# Redesigning a nanobody against an NTF2 family protein, one step at a time

The target is a nuclear transport factor 2 family protein from Actinomycetes, possibly one domain of it: MADDAEKVAAAYFRAWRARDFTALRALLADEEFSYTGPLARLDDADVCRDSLARMASVTTDLVIRKTFKAGDDVMTWLDLHTTIAAPTAVANWMRVRDGRITDIQAVYDPRALLASADLPPGARGEQEPMGAEESSTRGKGNAR

The starting nanobody, numbered sequentially along the chain shown: EVQLVESGGGLVQAGGSLRLSCVASGITIKNNLMAWYRQPPGNERDWVATIFDDELYYADSVKGRFTVSRDNAKNTLYLQMNSLEPEDTATYYCWDWNNKIWGQGTLVTVSS

Co-folded model of the target and the binder:
Amino acid sequence: MADDAEKVAAAYFRAWRARDFTALRALLADEEFSYTGPLARLDDADVCRDSLARMASVTTDLVIRKTFKAGDDVMTWLDLHTTIAAPTAVANWMRVRDGRITDIQAVYDPRALLASADLPPGARGEQEPMGAEESSTRGKGNAR
Amino acid sequence: EVQLVESGGGLVQAGGSLRLSCVASGITIKNNLMAWYRQPPGNERDWVATIFDDELYYADSVKGRFTVSRDNAKNTLYLQMNSLEPEDTATYYCWDWNNKIWGQGTLVTVSS
Repeated sequence: MADDAEKVAAAYFRAWRARDFTALRALLADEEFSYTGPLARLDDADVCRDSLARMASVTTDLVIRKTFKAGDDVMTWLDLHTTIAAPTAVANWMRVRDGRITDIQAVYDPRALLASADLPPGARGEQEPMGAEESSTRGKGNAR
Repeated sequence: EVQLVESGGGLVQAGGSLRLSCVASGITIKNNLMAWYRQPPGNERDWVATIFDDELYYADSVKGRFTVSRDNAKNTLYLQMNSLEPEDTATYYCWDWNNKIWGQGTLVTVSS
């Protein structure tokens, strides 16, 4: 269980660095998925994948400093390197259940990224177009 | 047909206060990352403040003096500017990061 969680988290970052967002999506839970960070709050894994892909346009590297694990939880301390700001230290927590990531929380100071007008549009708050099916929202939060 | 329209700028003495408004149409800003930027005369646009969900972020130069907030019922973003200094003189712009839409700006002039 613990080894599986660490392997899943490592595969996630490997896929992200490789820009393999199909592989990255396969690691995320299909239901009851949650991502929370300073620039995104999402409960839809497809929207999360798309948002990471957009961020990849300005990302040059993810440099992992350390990884800590406890049961289903994995904490990764990393530096996010971009073309738009000095490197940003990130604490990334993941929870893995049944070989899939169910939760991601990213903690970092977003101010250097926010200062750039070149920061790609965020995943948080991609809204349904007017007239979309709003009567029974399945993906809570910032779907689509 | 998406628009952000700023208002509330004007001339104010140092130490004074102004409240800027940014009214959005064609989109709902509730779930968006919304920001204020400013462009001092002859300079590049600088980030001022961001509101995203319950998180508020401020540039160091305005922290403690400026407050960003949002009224979702009115689809409006606000910037409360207190203890204004001549260095705050700029055209202030509303920014919707999700849609990449700028407002047209509102001029704030702070006299010494």

The structures and binding effects described here are all computed by a structure prediction model; none has been measured in a laboratory.

1. What happens when N31F in CDR1 is paired with T50R in CDR2? Predicted affinity falls, so the start remains the current lead. There, the binder's Asn31 shares a backbone-to-backbone hydrogen bond with target Gly125, and Thr50 sits against target Leu114. With both substitutions the model finds no reliable placement, so no new contacts can be read. A long, charged arginine is probably a poor match for a leucine, though the pair cannot be separated.

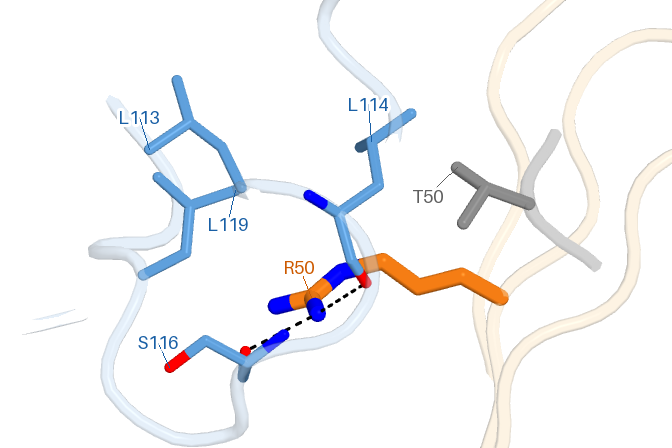
T50R, with the old side chain in gray, the new one in orange and target residues, including Leu114 and Leu119, in blue. Only one of the repeated predictions is pictured each time, with dashes for its possible hydrogen bonds; the text counts only contacts that most of the models share.

2. Can CDR1 take T28N/L33V? The pair is predicted to be strongly beneficial, and it becomes the current lead. Thr28 gives up its backbone hydrogen bond to target Gln127, and Asn28 finds no lasting partner. Val33 stays against target Leu39 but lets go of Leu114. The binder shifts, and two unchanged residues gain: Tyr57's side chain now hydrogen-bonds to the backbone of target Pro38, and Asn98 rests on Ala123. The smaller valine may make room for this shift, but the two substitutions were only tried together.

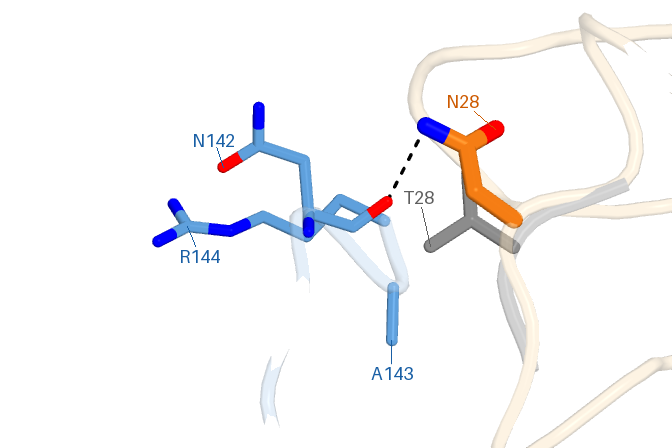
T28N, with the old binder laid onto the new pose, near target Asn142, Ala143 and Arg144.

3. What does a single added hydroxyl do at CDR2 position 52, in F52Y? It is predicted to be strongly deleterious, and the lead stays put. Phe52 nestles against target Pro38, Leu39, Ala40 and Arg41; for Tyr52 the model gives no trustworthy pose. This substitution stands alone, so the loss belongs to it. The likely reason is that a polar hydroxyl is unwelcome in a mostly nonpolar patch.

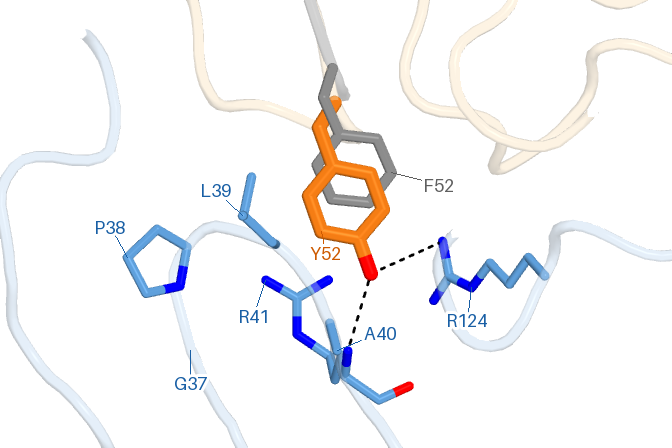
F52Y beside target Pro38, Leu39, Ala40 and Arg41.

4. How does CDR2 respond to Y57N/Y58F? Predicted affinity falls steeply, and neither change is kept. In the lead, Tyr57 lies against target Pro110, Arg111 and Leu114 while its side chain hydrogen-bonds to the backbone of Pro38. Tyr58 only grazes Arg111. The new complex has no dependable pose. Asparagine is polar but lacks tyrosine's broad aromatic ring, which may be why it is a poor stand-in, although Y58F could contribute.

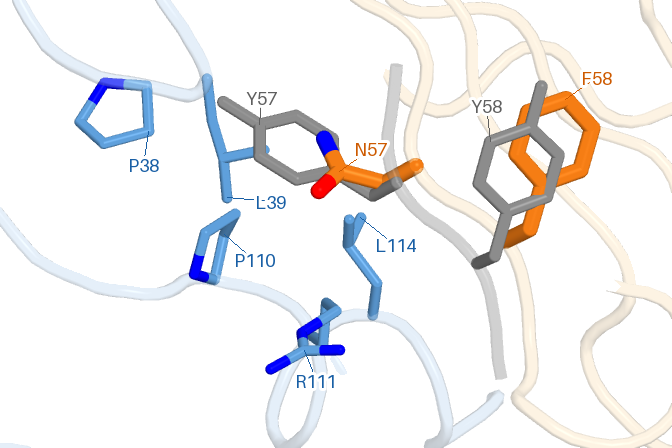
Y57N and Y58F near target Pro38, Pro110, Arg111 and Leu114.

5. Would a greasy side chain serve at position 57, as in Y57L, alongside N99H in CDR3? The pair is predicted to be highly deleterious, and the lead is unchanged. Tyr57 has the same contacts as before, and Asn99 is only lightly in touch with target Arg124. Again the model cannot place the complex with confidence. Leucine can still pack, but its side chain cannot form the hydrogen bond to Pro38's backbone, a plausible cost. The role of N99H stays open.

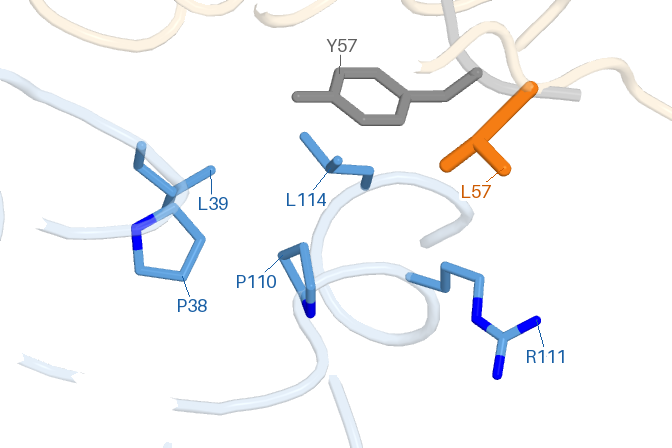
Y57L near target Pro38, Leu39, Pro110 and Leu114.

6. What if a negative charge is removed from CDR2 with E55S? Predicted affinity rises, and Ser55 enters the current lead. Neither Glu55 nor Ser55 keeps a steady contact with the target, so the interface does not explain the gain. Because the substitution was made alone, the credit is its own, even though the reason is unclear.

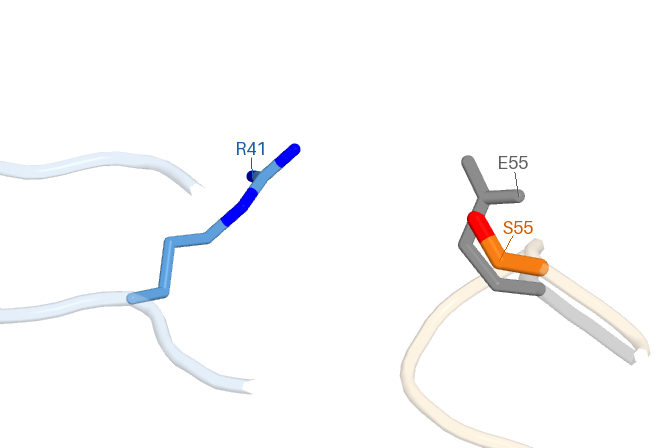
E55S, with target Arg41 drawn for reference.

7. Is there anything to gain from D53E/Y58R, both in CDR2? Together they are predicted to be beneficial, and both are carried forward. Glu53 keeps the salt bridge that Asp53 made with target Arg41, and Arg58, like Tyr58, makes only slight contact with Arg111. In CDR1, Gly26 and Asn28 pick up backbone-to-backbone hydrogen bonds with target Glu128 and Glu126. Keeping the negative charge opposite Arg41 probably matters, but the contacts do not show which substitution helps.

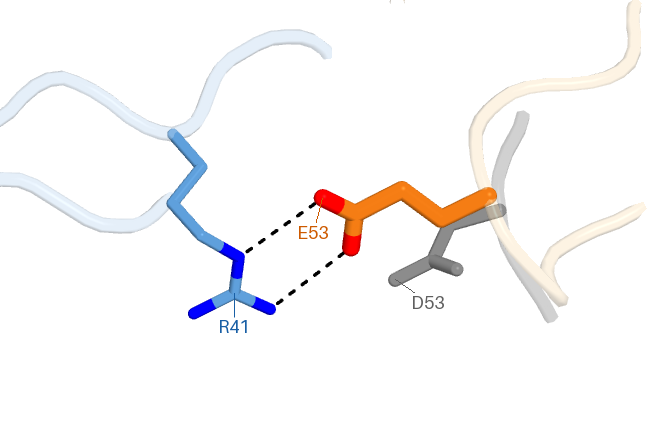
D53E beside target Arg41.

8. How does CDR1 handle N28E/V33F? Predicted affinity drops sharply, leaving the lead as it was. The binder settles in a different pose: Glu28 loses the backbone bond to target Glu126, and Phe33 leaves Leu39 to sit against Met55. Phenylalanine may simply be too large for the space valine occupies, though N28E could share the blame.

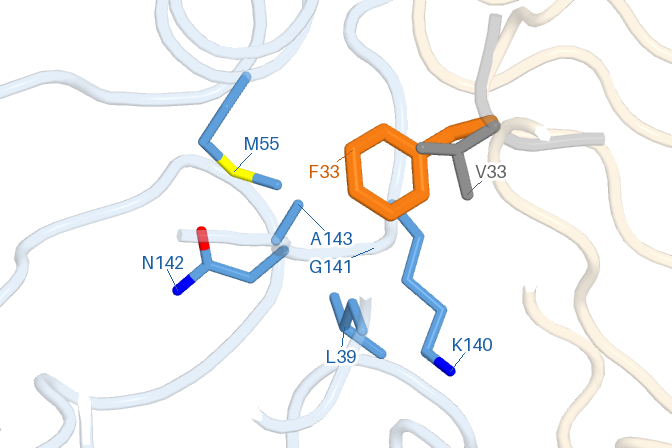
V33F, with the old binder laid onto the new pose, near target Leu39 and Met55.

9. And a more modest enlargement at position 33, V33L, joined by I27V? This pair is predicted to be deleterious, and it is set aside. Leu33 touches target Leu114 as well as Leu39, and Glu53 now also lies along Arg41. Against that, Val27 loses Ile27's light touch on Glu126, Gln127 and Glu128, and the backbone bonds of Gly26 and Asn28 disappear. More hydrophobic contact at one position evidently does not guarantee a better prediction, and the contacts do not settle which change is at fault.

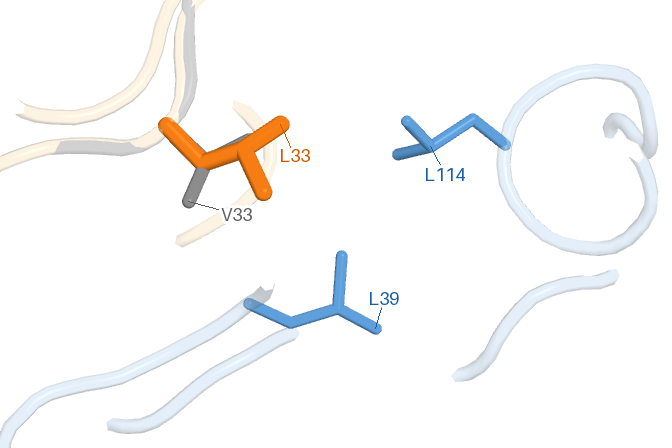
V33L near target Leu39 and Leu114.

10. What becomes of the complex under G26Y/W97I, one substitution in CDR1 and one in CDR3? The prediction is strongly unfavorable, and the lead holds. Gly26 has its backbone bond to target Glu128. Trp97 covers Leu39, Leu119, Pro120, Pro121 and Gly122, and its side chain hydrogen-bonds to the backbone of Pro120. No confident arrangement replaces these. Isoleucine is smaller, not aromatic and unable to make that bond, so W97I is a natural suspect, but this step alone cannot convict it.

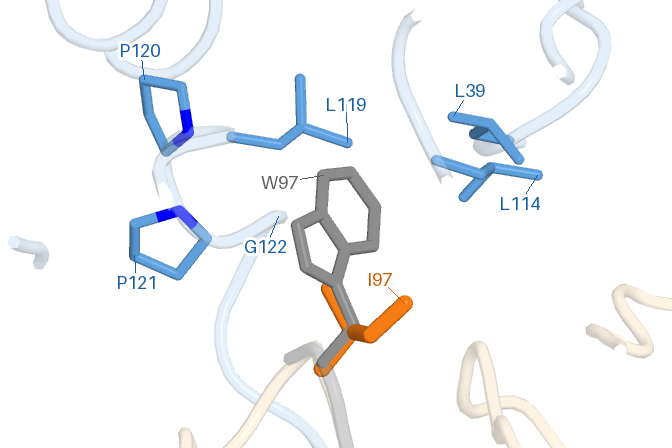
W97I, with the variant laid onto the earlier design's pose, near target Leu39, Leu119, Pro120 and Pro121.

11. Does it matter if CDR1 carries N28T/N32D? The pair is predicted to be about neutral, so the lead is kept. The pose shifts, and the backbone bonds from positions 26 and 28 to target Glu128 and Glu126 are lost. Thr28 and Asp32 each brush Gln127, where Asn32 had brushed Gly125. Those backbone bonds therefore seem dispensable, or their loss is offset elsewhere.

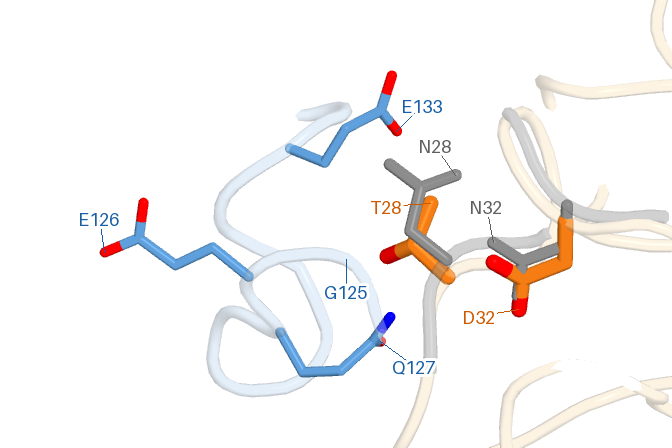
N28T and N32D near target Gly125, Glu126 and Gln127.

12. Can position 52 accept a positive charge, as in F52R, together with N99S in CDR3? Predicted affinity plunges, and the lead survives. Phe52 had been packed on target Pro38, Leu39 and Ala40, while Asn99 made only faint contact with Arg124 and Gly125. The model offers no convincing pose for the new pair. A charged arginine likely suits that nonpolar surface badly, in keeping with F52Y, though N99S came along too.

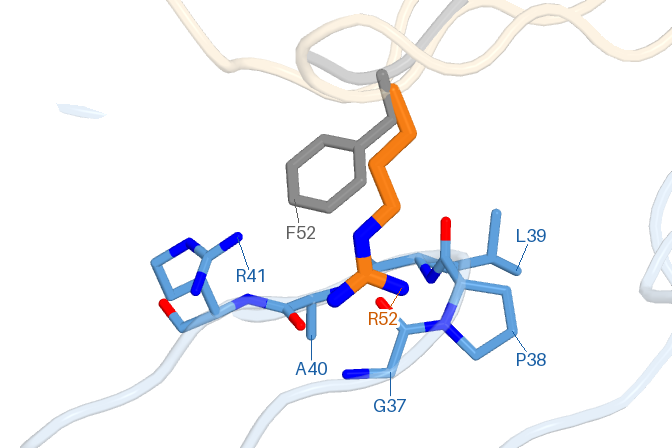
F52R, with the variant laid onto the earlier design's pose, near target Pro38, Leu39, Ala40 and Arg41.

13. What does G26Y do by itself? It is predicted to be roughly neutral, and the lead does not change. The binder shifts, and Tyr26 trades Gly26's backbone bond to target Glu128 for packing on Pro129, an aromatic contact that may make up for the loss. This also sheds light on step 10: since G26Y costs little alone, the collapse there points to W97I, or to the two in combination.

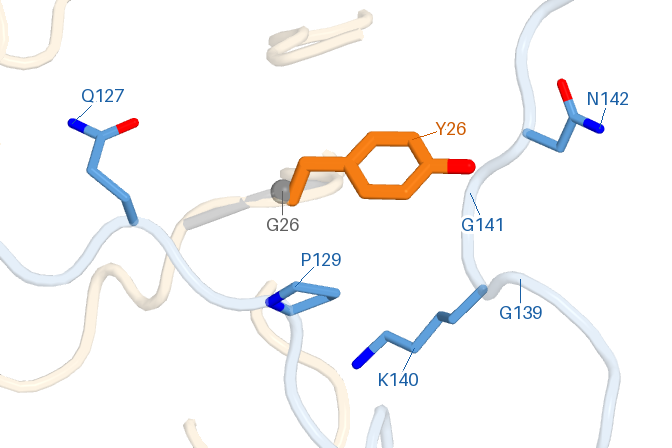
G26Y, with the old binder laid onto the new pose, near target Gln127 and Pro129.

14. How does the interface take N28T/K100Y, which spans CDR1 and CDR3? The result is predicted to be severely deleterious, and the lead stands. The binder adopts a different pose, in which Thr28 has no steady contact and Tyr100 packs on target Pro120, where Lys100 had packed on Pro121. Tyrosine and proline usually pair well, so that contact does not explain the fall. N28T was tolerated beside N32D, which casts suspicion on K100Y without proving it.

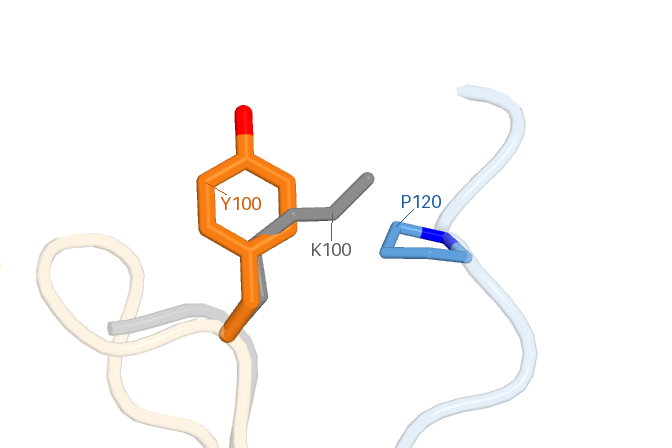
K100Y, with the old binder laid onto the new pose, near target Pro120.

15. Finally, what follows from I27N/Y57I? Predicted affinity falls heavily, and neither substitution is adopted. Ile27 only skims target Glu126, Gln127 and Glu128, whereas Tyr57 packs on Pro110 and Leu114 and bonds to Pro38's backbone. The model loses its confident pose. Isoleucine, like leucine, cannot supply that side-chain hydrogen bond, which may explain much of the drop, with I27N as a possible accomplice.

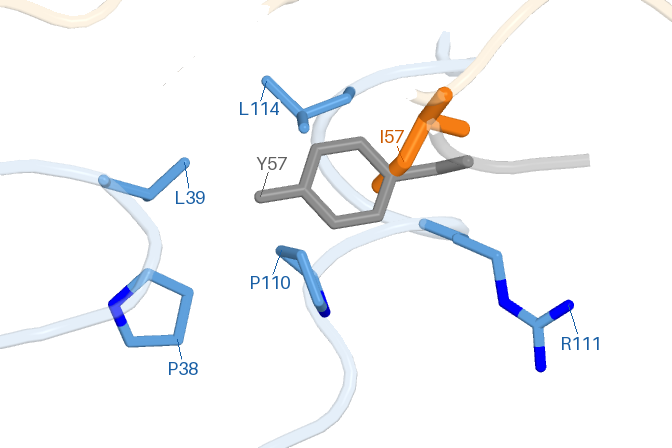
Y57I near target Pro38, Pro110, Arg111 and Leu114.

The overall best is the lead from step 7, carrying T28N, L33V, D53E, E55S and Y58R, with a predicted affinity far above the start: EVQLVESGGGLVQAGGSLRLSCVASGINIKNNVMAWYRQPPGNERDWVATIFEDSLYRADSVKGRFTVSRDNAKNTLYLQMNSLEPEDTATYYCWDWNNKIWGQGTLVTVSS

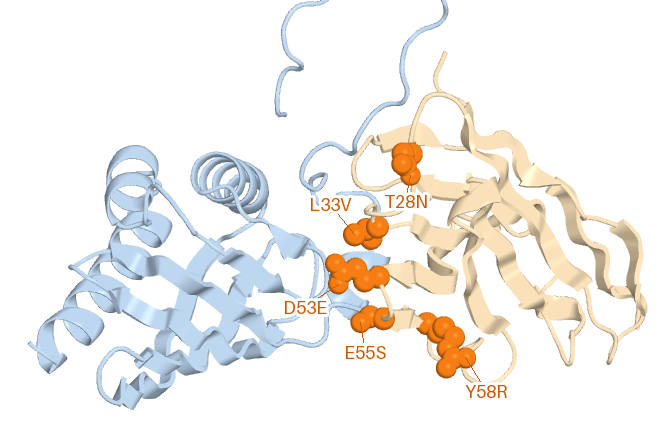
The whole final complex, with the target in pale blue, the binder in pale orange and the side chains that differ from the start as orange spheres.

What does this target want from a binder? The predictions favor an aromatic, nonpolar side chain at position 52, against Pro38, Leu39 and Ala40; even tyrosine alone is costly there. They favor tyrosine at 57, which combines packing on Pro110 and Leu114 with a hydrogen bond to Pro38's backbone. Asparagine, leucine and isoleucine all coincide with large losses, each with a partner substitution. Trp97 appears to anchor CDR3 on Leu39 and the loop from Leu119 to Gly122, and Lys100 is best left alone, with some doubt.

Acids suit the arginines: Glu53 pairs with Arg41, and Asp60 with Arg111, though position 60 was never varied. Near Leu114, the modelled interface also relies on Tyr37, Trp47 and Thr50, and a charged residue at 50 looks risky. At 33, small valine is favored over leucine or phenylalanine, always judged in company. Positions 26 and 28 look more forgiving, and serine is favored over glutamate at 55 for reasons the contacts do not reveal. Above all, the predictions advise against putting polar or charged groups into the nonpolar patch, or giving up tyrosine's mixed character at 57 for grease alone.